Shaping a minibinder against RecX

The binder covers a mostly helical surface of the regulatory protein RecX from Acetobacteraceae, where a patch of leucine, alanine and phenylalanine lies among charged and polar side chains. The binder is a 64-residue miniprotein that meets this surface with two helices. All structures and binding effects here are computed predictions, not experimental findings.

Target sequence: MTMTDAAGRARFTELVKLQTQGRRFLDRDQERKLLEEGLTRYGLTLDEAQGLLRGAAQEGDVAMEAELGASSRQLLRTLADRRNRVARDDFARAVAFYRARAGGALTDAEARRRVKRLMEELDLQPRPSGRILRTRRWYRAIDA

Starting binder: NNAIKIKQLILKVGLQILLAILRSVKESEENPDEPGALSPEEIKIYKKMADKLMEILIEVAKLQ

Co-folded model of the target and the binder:
């Protein structure tokens, strides 16, 4: 072991703060790379690295994609009706929430694609919409 | 920073309240005959509260 446990934790926290400086959003790849460094270079357990990463991100108001995804899944499940369908307006609100939490890191199109993928993971369907002919065209237009 | 901590708390707690409201509505719509199920009028009010809370949480999430 090349450093003490307390020194390793402090140095990893500094790395996370530097790597997330000026950001509002940390994606899964960036998280994975930081966790790998915590394990391999700082002598941390995975639990320690995850806790420190989450703590530093929270202090810096940096949304983590993994956590945003988890909360968005909860929201989508609750918005879905008993036939596992999500209305157009509810989908739009979930997208607005996702994008707002991502702090400008995502375009509207990118946020829509990510929420659509969450719908697919949950086996949720779009609710047909339209005044005269109710269709799912609004949802199929999202490029996922 | 206290402002960031307050923002994160509002988002966390607000989301849990939103989910609780939506779950109550969903359960009442699925099981309208259960004791304690929301009436149709209560469901309408709860849905309105959920819409407003969602709008508030979106605006809070935008704060820097």
């Amino acid at each position: 072991m090349t450093m003490t446990d307390a020194a390793g934790r402090a140095r990893f926290t500094e790395l996370v703060k530097l790597q997330t400086q000026g950001r509002r959003f940390l994606d899964r790849d960036q998280e994975r790379k930081l966790l790998e460094e915590g394990l391999t270079r700082y002598g941390l357990t995975l639990d320690e690295a995850q806790g420190l990463l989450r703590g530093a991100a929270q202090e810096g108001d940096v949304a983590m994609e993994a956590e945003l995804g988890a909360s968005s899944r909860q929201l989508l499940r609750t918005l879905a009706d008993r036939r596992n369908r999500v209305a157009r307006d509810d989908f739009a609100r979930a997208v607005a929430f996702y994008r707002a939490r991502a702090g400008g890191a995502l375009t509207d199109a990118e946020a829509r694609r990510r929420v659509k993928r969450l719908m697919e993971e949950l086996d949720l369907q779009p609710r047909p919409s339209g005044r005269i002919l109710r269709t799912r065209r609004w949802y199929r237009a999202i490029d996922a | 920073n206290n402002a960031i901590k307050i923002k994160q708390l509002i988002l966390k707690v607000g989301l849990q309240i939103l989910l609780a409201i939506l779950r109550s509505v969903k359960e009442s719509e699925e099981n309208p005959d259960e004791p304690g199920a929301l009436s149709p009028e209560e469901i309408k009010i709860y849905k309105k509260m959920a819409d407003k809370l969602m709008e508030i949480l979106i605006e809070v999430a935008k704060l820097q």

Binder helix 1 runs from target D61, past S71, L75 and T78, to the loop residue R82. Helix 2 lies against target R93, A96, F97, A100 and R101. Each variant makes one or more swaps in the template, meaning the best design so far, and is compared with it. Swaps always name binder residues.

1. Introducing Q8K/L11W/R23N greatly decreases predicted affinity. In helix 1 of the template, Q8 hydrogen-bonds to target D61, L11 grazes target R101, and R23 brushes target Q74 and T78. The variant cannot be placed reliably, so its contacts are unknown. A lost hydrogen bond or the bulk of tryptophan could be responsible, but the swaps cannot be separated.

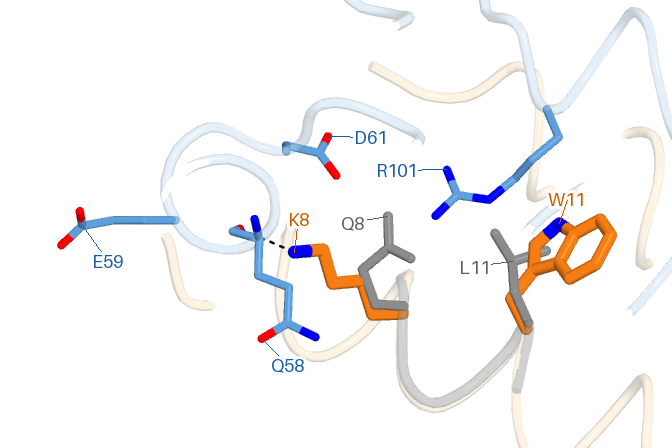
Q8K/L11W near target Q58, D61 and R101, with old side chains gray, new ones orange and target residues blue. Here and below, any dashes link polar atoms that lie close in one sampled model; the discussion ignores those that don't recur across predictions.

2. With M54E, modelled binding weakens. The methionine in helix 2 rests against target L75 and R93. Glutamate forms a salt bridge with R93 but loses L75, which suggests that a charge pair does not repay the loss of nonpolar contact here. The template keeps methionine.

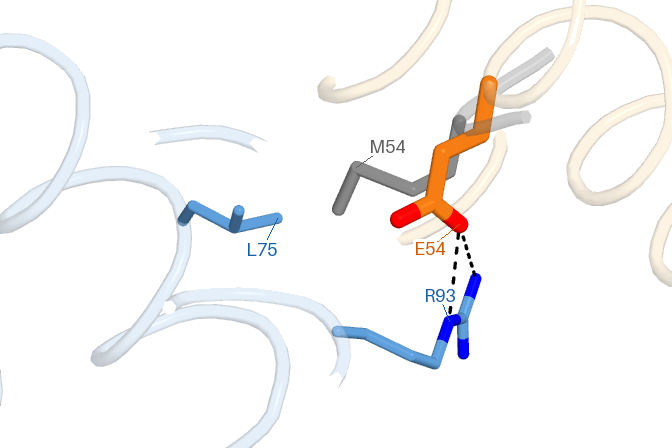
M54E beside target L75 and R93.

3. For K62R, predicted affinity falls far below the template's. The helix 2 lysine only skims target A100, and the arginine variant has no dependable bound arrangement. The swap preserves charge while enlarging the tip of the side chain, and so slight a contact does not explain so large a loss.

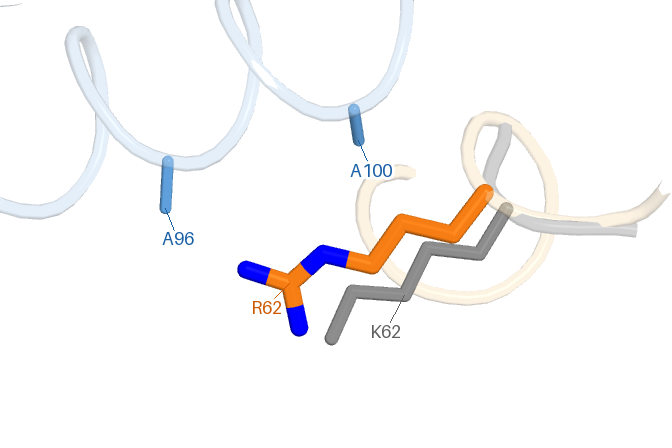
K62R beside target A96 and A100.

4. The binder carrying L11Q/I58E is predicted to underperform the template. Binder Q11 now lies against target R101, while position 58 in helix 2 gives up target A96 and F97 for A100. Elsewhere, hydrogen bonds appear from binder E30 to the backbone of target R82 and from the binder's L63 backbone to target R24, while binder Q8 loses its bond to target D61. Replacing a hydrophobic neighbor of F97 with a charge is a plausible cause, though it is not tested alone.

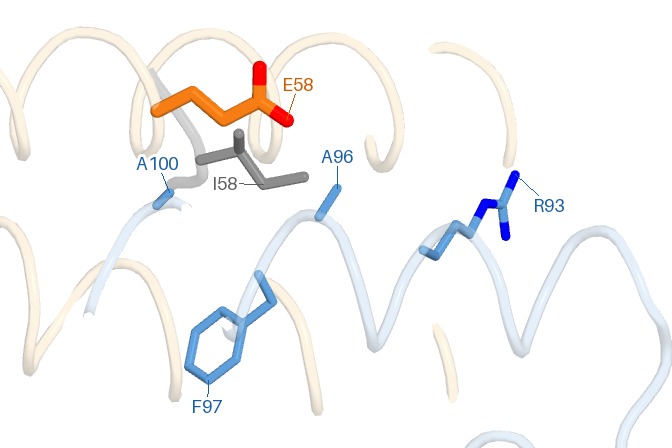
I58E among target R93, A96, F97 and A100.

5. Introducing K7G/L19Y/E30D sharply lowers computed affinity. These swaps span helix 1, where K7 forms a salt bridge with target D61, L19 sits against target Q74, L75 and T78, and E30 touches target R82. No trustworthy complex emerges. Glycine cannot keep the salt bridge and tends to loosen helices, and tyrosine may be too large for the leucine's place.

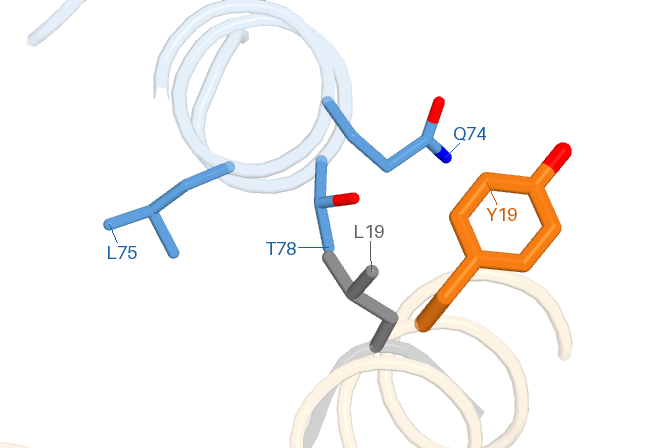
L19Y beside target Q74, L75 and T78.

6. With L22P, predicted binding weakens severely. The leucine nestles against target T78 and L79, whereas the variant finds no convincing position on the target. Proline lacks the backbone amide hydrogen that a helix uses for bonding, so it probably distorts helix 1 as well as removing the leucine's contacts.

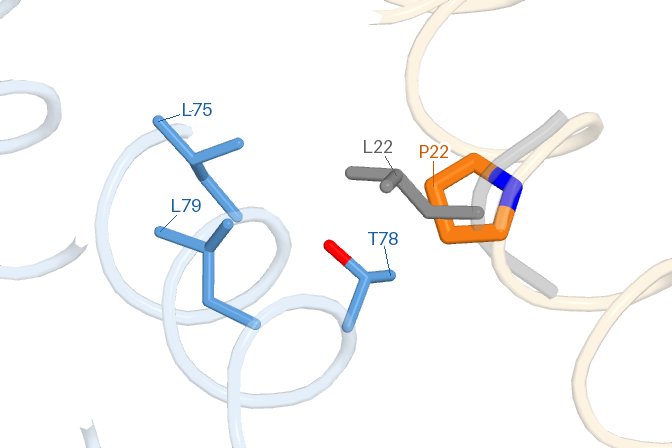
L22P beside target L75, T78 and L79.

7. For K7S/E30Y/A61R, expected affinity is much diminished, and the starting design remains the template. With no reliable placement, only the old contacts offer clues. Serine cannot replace the salt bridge to target D61, and tyrosine changes the side chain touching target R82. Binder A61 fits against target A100 and R101, where arginine might bring both crowding and charge repulsion.

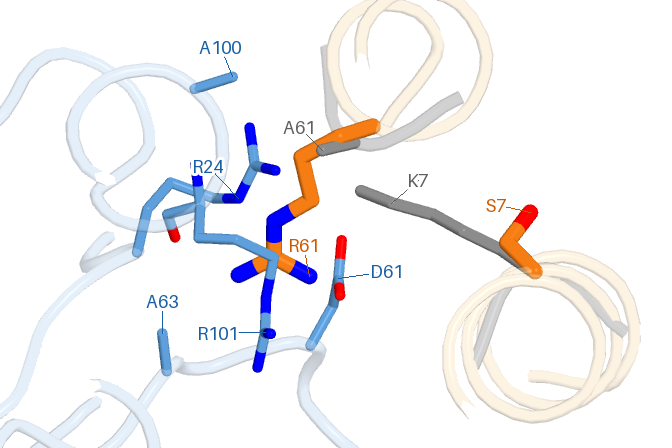
K7S/A61R with target R24, D61, A100 and R101.

8. The binder carrying N2E/L15F is predicted to outperform the template. Position 2 makes no lasting target contact before or after. At position 15 in helix 1, leucine reaches target S71, while phenylalanine also reaches L75 and F97. Binder L11 settles against target R101 too. The ring probably helps by covering more of the hydrophobic patch, although a contribution from N2E cannot be excluded. Both swaps enter the template.

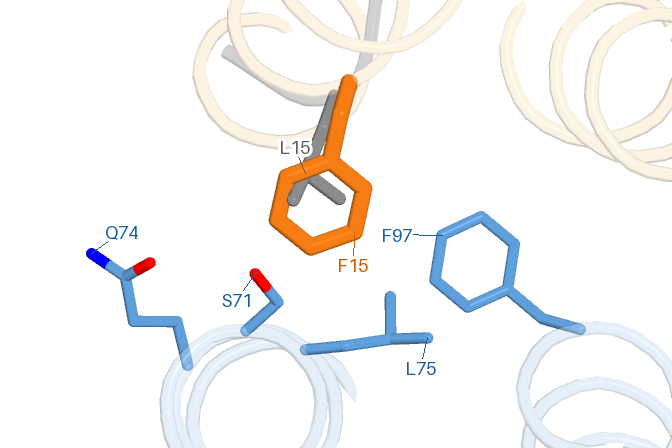
L15F among target S71, Q74, L75 and F97.

9. Introducing D51Y increases predicted affinity. The aspartate in helix 2 forms a salt bridge with target R93, whereas tyrosine lies against that arginine and hydrogen-bonds to target D90. Binder L57 gains contact with target F97, while binder L11 and L19 lose target R101 and L75, respectively. This swap is made alone, so the gain is its own, probably because tyrosine offers both a broad ring and a hydroxyl. It is carried forward.

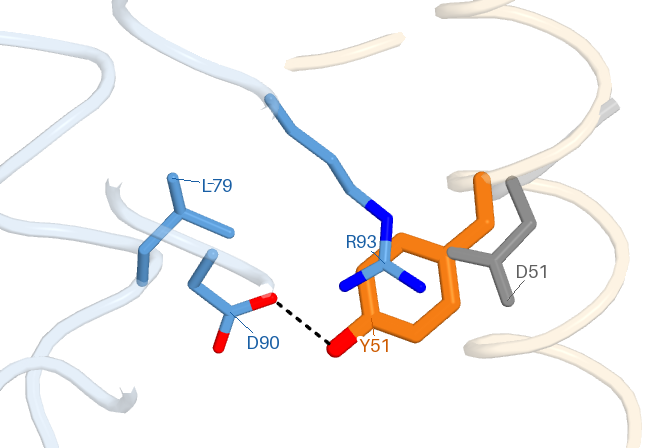
D51Y beside target L79, D90 and R93.

10. With K7R/L19Q/A61Y, modelled binding weakens greatly, and the binder's placement becomes uncertain. Arginine could in principle keep the salt bridge to target D61. Glutamine, however, makes the side chain against target Q74 polar, and tyrosine needs far more room than alanine beside target A100 and R101. Any of the swaps may contribute.

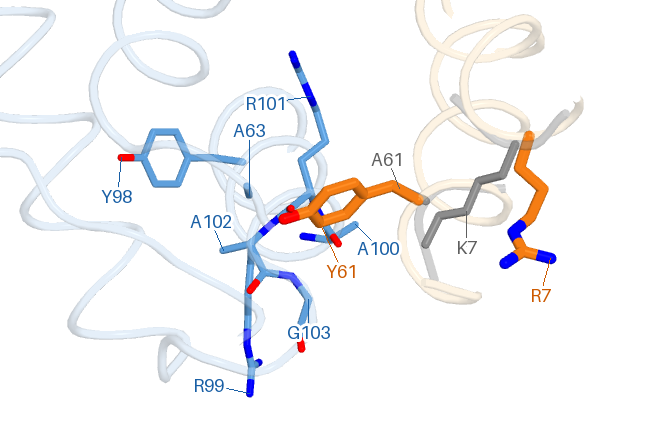
K7R/A61Y with target A63, A100 and R101.

11. For I4S/F15W/K62R, predicted affinity drops steeply. In the template, I4 touches target D61, F15 spans target S71, L75 and F97, and K62 rests on target A100. The variant yields no credible complex. Because K62R is harmful alone in variant 3, this result does not establish whether position 15 can accept tryptophan.

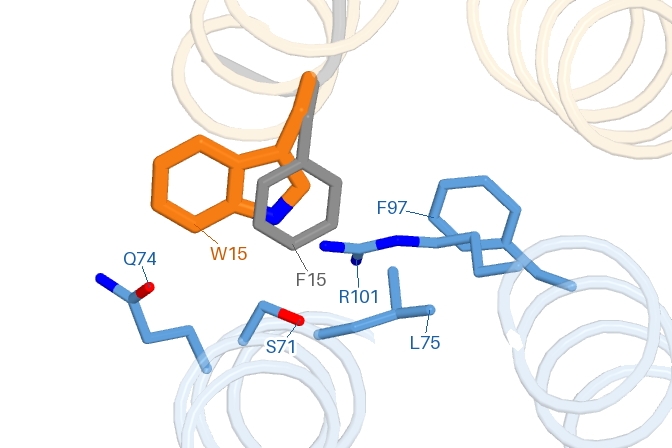
F15W among target S71, L75, F97 and R101.

12. The binder carrying Y51E is expected to bind less well than the template. Glutamate stays against target R93 and restores a salt bridge, but the hydrogen bond to target D90 disappears, as does the contact of binder L57 with target F97. Both acidic residues tried here trail tyrosine, suggesting that its ring and hydroxyl are worth more than the charge pair. Y51 stays.

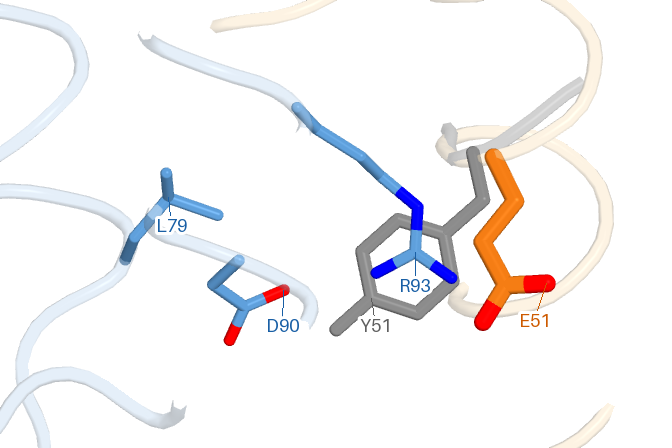
Y51E beside target L79, D90 and R93.

13. Introducing L19Y/L57A/A61D greatly reduces computed affinity and leaves no well-defined pose. Tyrosine adds bulk by target Q74, alanine shortens the side chain that reaches target F97, and aspartate puts a charge against target A100 and R101. L19Y also appears in variant 5, but in company both times, so it remains only a suspect.

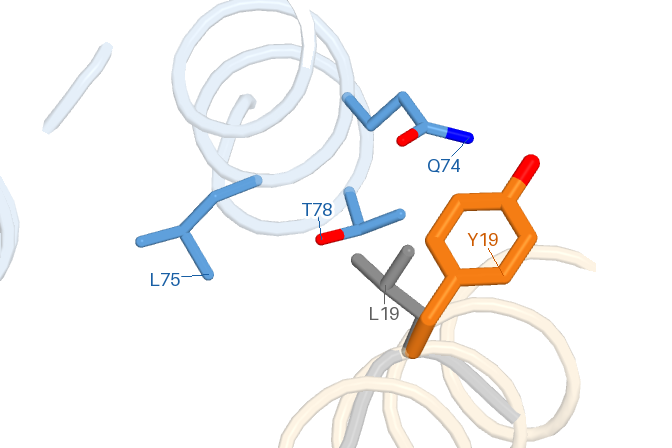
L19Y with target Q74, L75 and T78.

14. With L9K/K62E, predicted binding is far weaker. The binder adopts a different pose, in which position 62 leaves target A100 and forms a salt bridge with target R54. Position 9 in helix 1 has no persistent target contact in either form, so any effect of lysine is probably indirect, perhaps through the binder's own packing. Neither swap is kept.

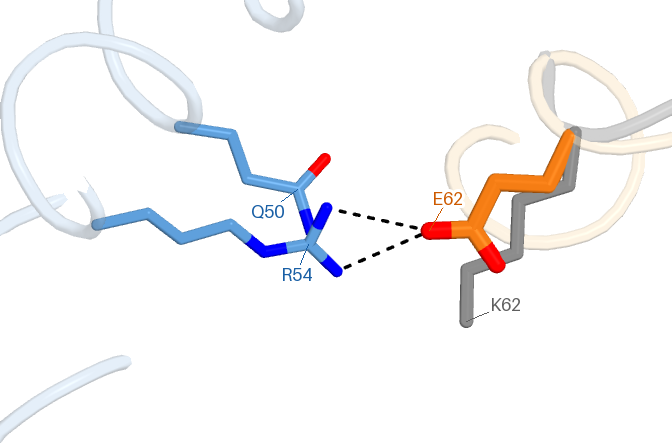
K62E beside target Q50 and R54.

15. For K7R/L22I/E29D, modelled affinity falls far short of the template's. Binder R7 keeps the salt bridge to target D61 but sits near the like charge of target R24. Binder I22 holds target T78 and loses L79, and binder L57 slips off target F97. Position 29 has no stable contact either way. Repulsion and the different branching of isoleucine are both plausible costs of these seemingly conservative swaps.

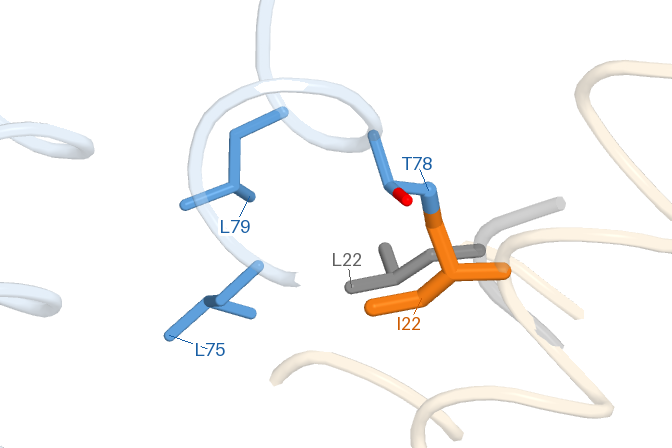
L22I beside target L75, T78 and L79.

16. The binder carrying K12E/M54L/K62E is predicted to outperform the template. Leucine at position 54 keeps target R93 and exchanges L75 for F97, so it retains a hydrophobic partner. Binder E62 remains against target A100, and position 12 makes no regular contact before or after. Binder Q8 moves its hydrogen bond from target D61 to the backbone of Q58. No single swap can take the credit, but K62E is evidently tolerable here, which casts suspicion on L9K in variant 14. All three swaps are kept.

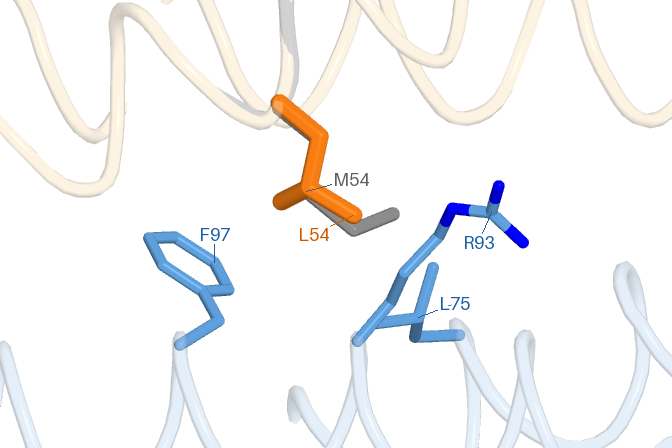
M54L among target L75, R93 and F97.

The best design overall is variant 16, which carries N2E/K12E/L15F/D51Y/M54L/K62E relative to the start. It is predicted to bind far better than the starting binder, and its interface is modelled with confidence.

Final binder: NEAIKIKQLILEVGFQILLAILRSVKESEENPDEPGALSPEEIKIYKKMAYKLLEILIEVAELQ

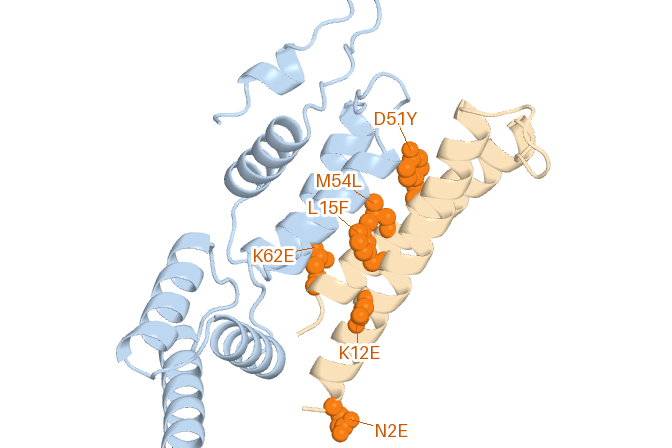
The final complex, with the target pale blue, the binder pale orange and side chains that differ from the start as orange spheres.

The predictions favor a binder that covers the hydrophobic patch around target L75 and F97 with nonpolar side chains: phenylalanine at binder position 15, leucine at 54 and 57, and isoleucine at 58. Beside target D90 and R93, they favor tyrosine at binder position 51 over either acidic residue, the one gain traced to a single swap. The favored design also keeps L19 against target Q74, L22 against target T78 and L79, and the small A61 against target A100 and R101. Polar contacts complete the interface, with binder K7 pairing with target D61, and binder Q8 and K26 hydrogen-bonding to the target backbone.

The predictions argue against acidic residues at binder positions 51 and 54, proline at 22 and arginine at 62. More tentatively, since these swaps come only in combination, they disfavor glutamate at 58, bulk or charge at 61, lysine at 9, isoleucine at 22 and replacement of K7 or L19. Around target R93 in particular, well-fitted packing is expected to serve a binder better than a salt bridge.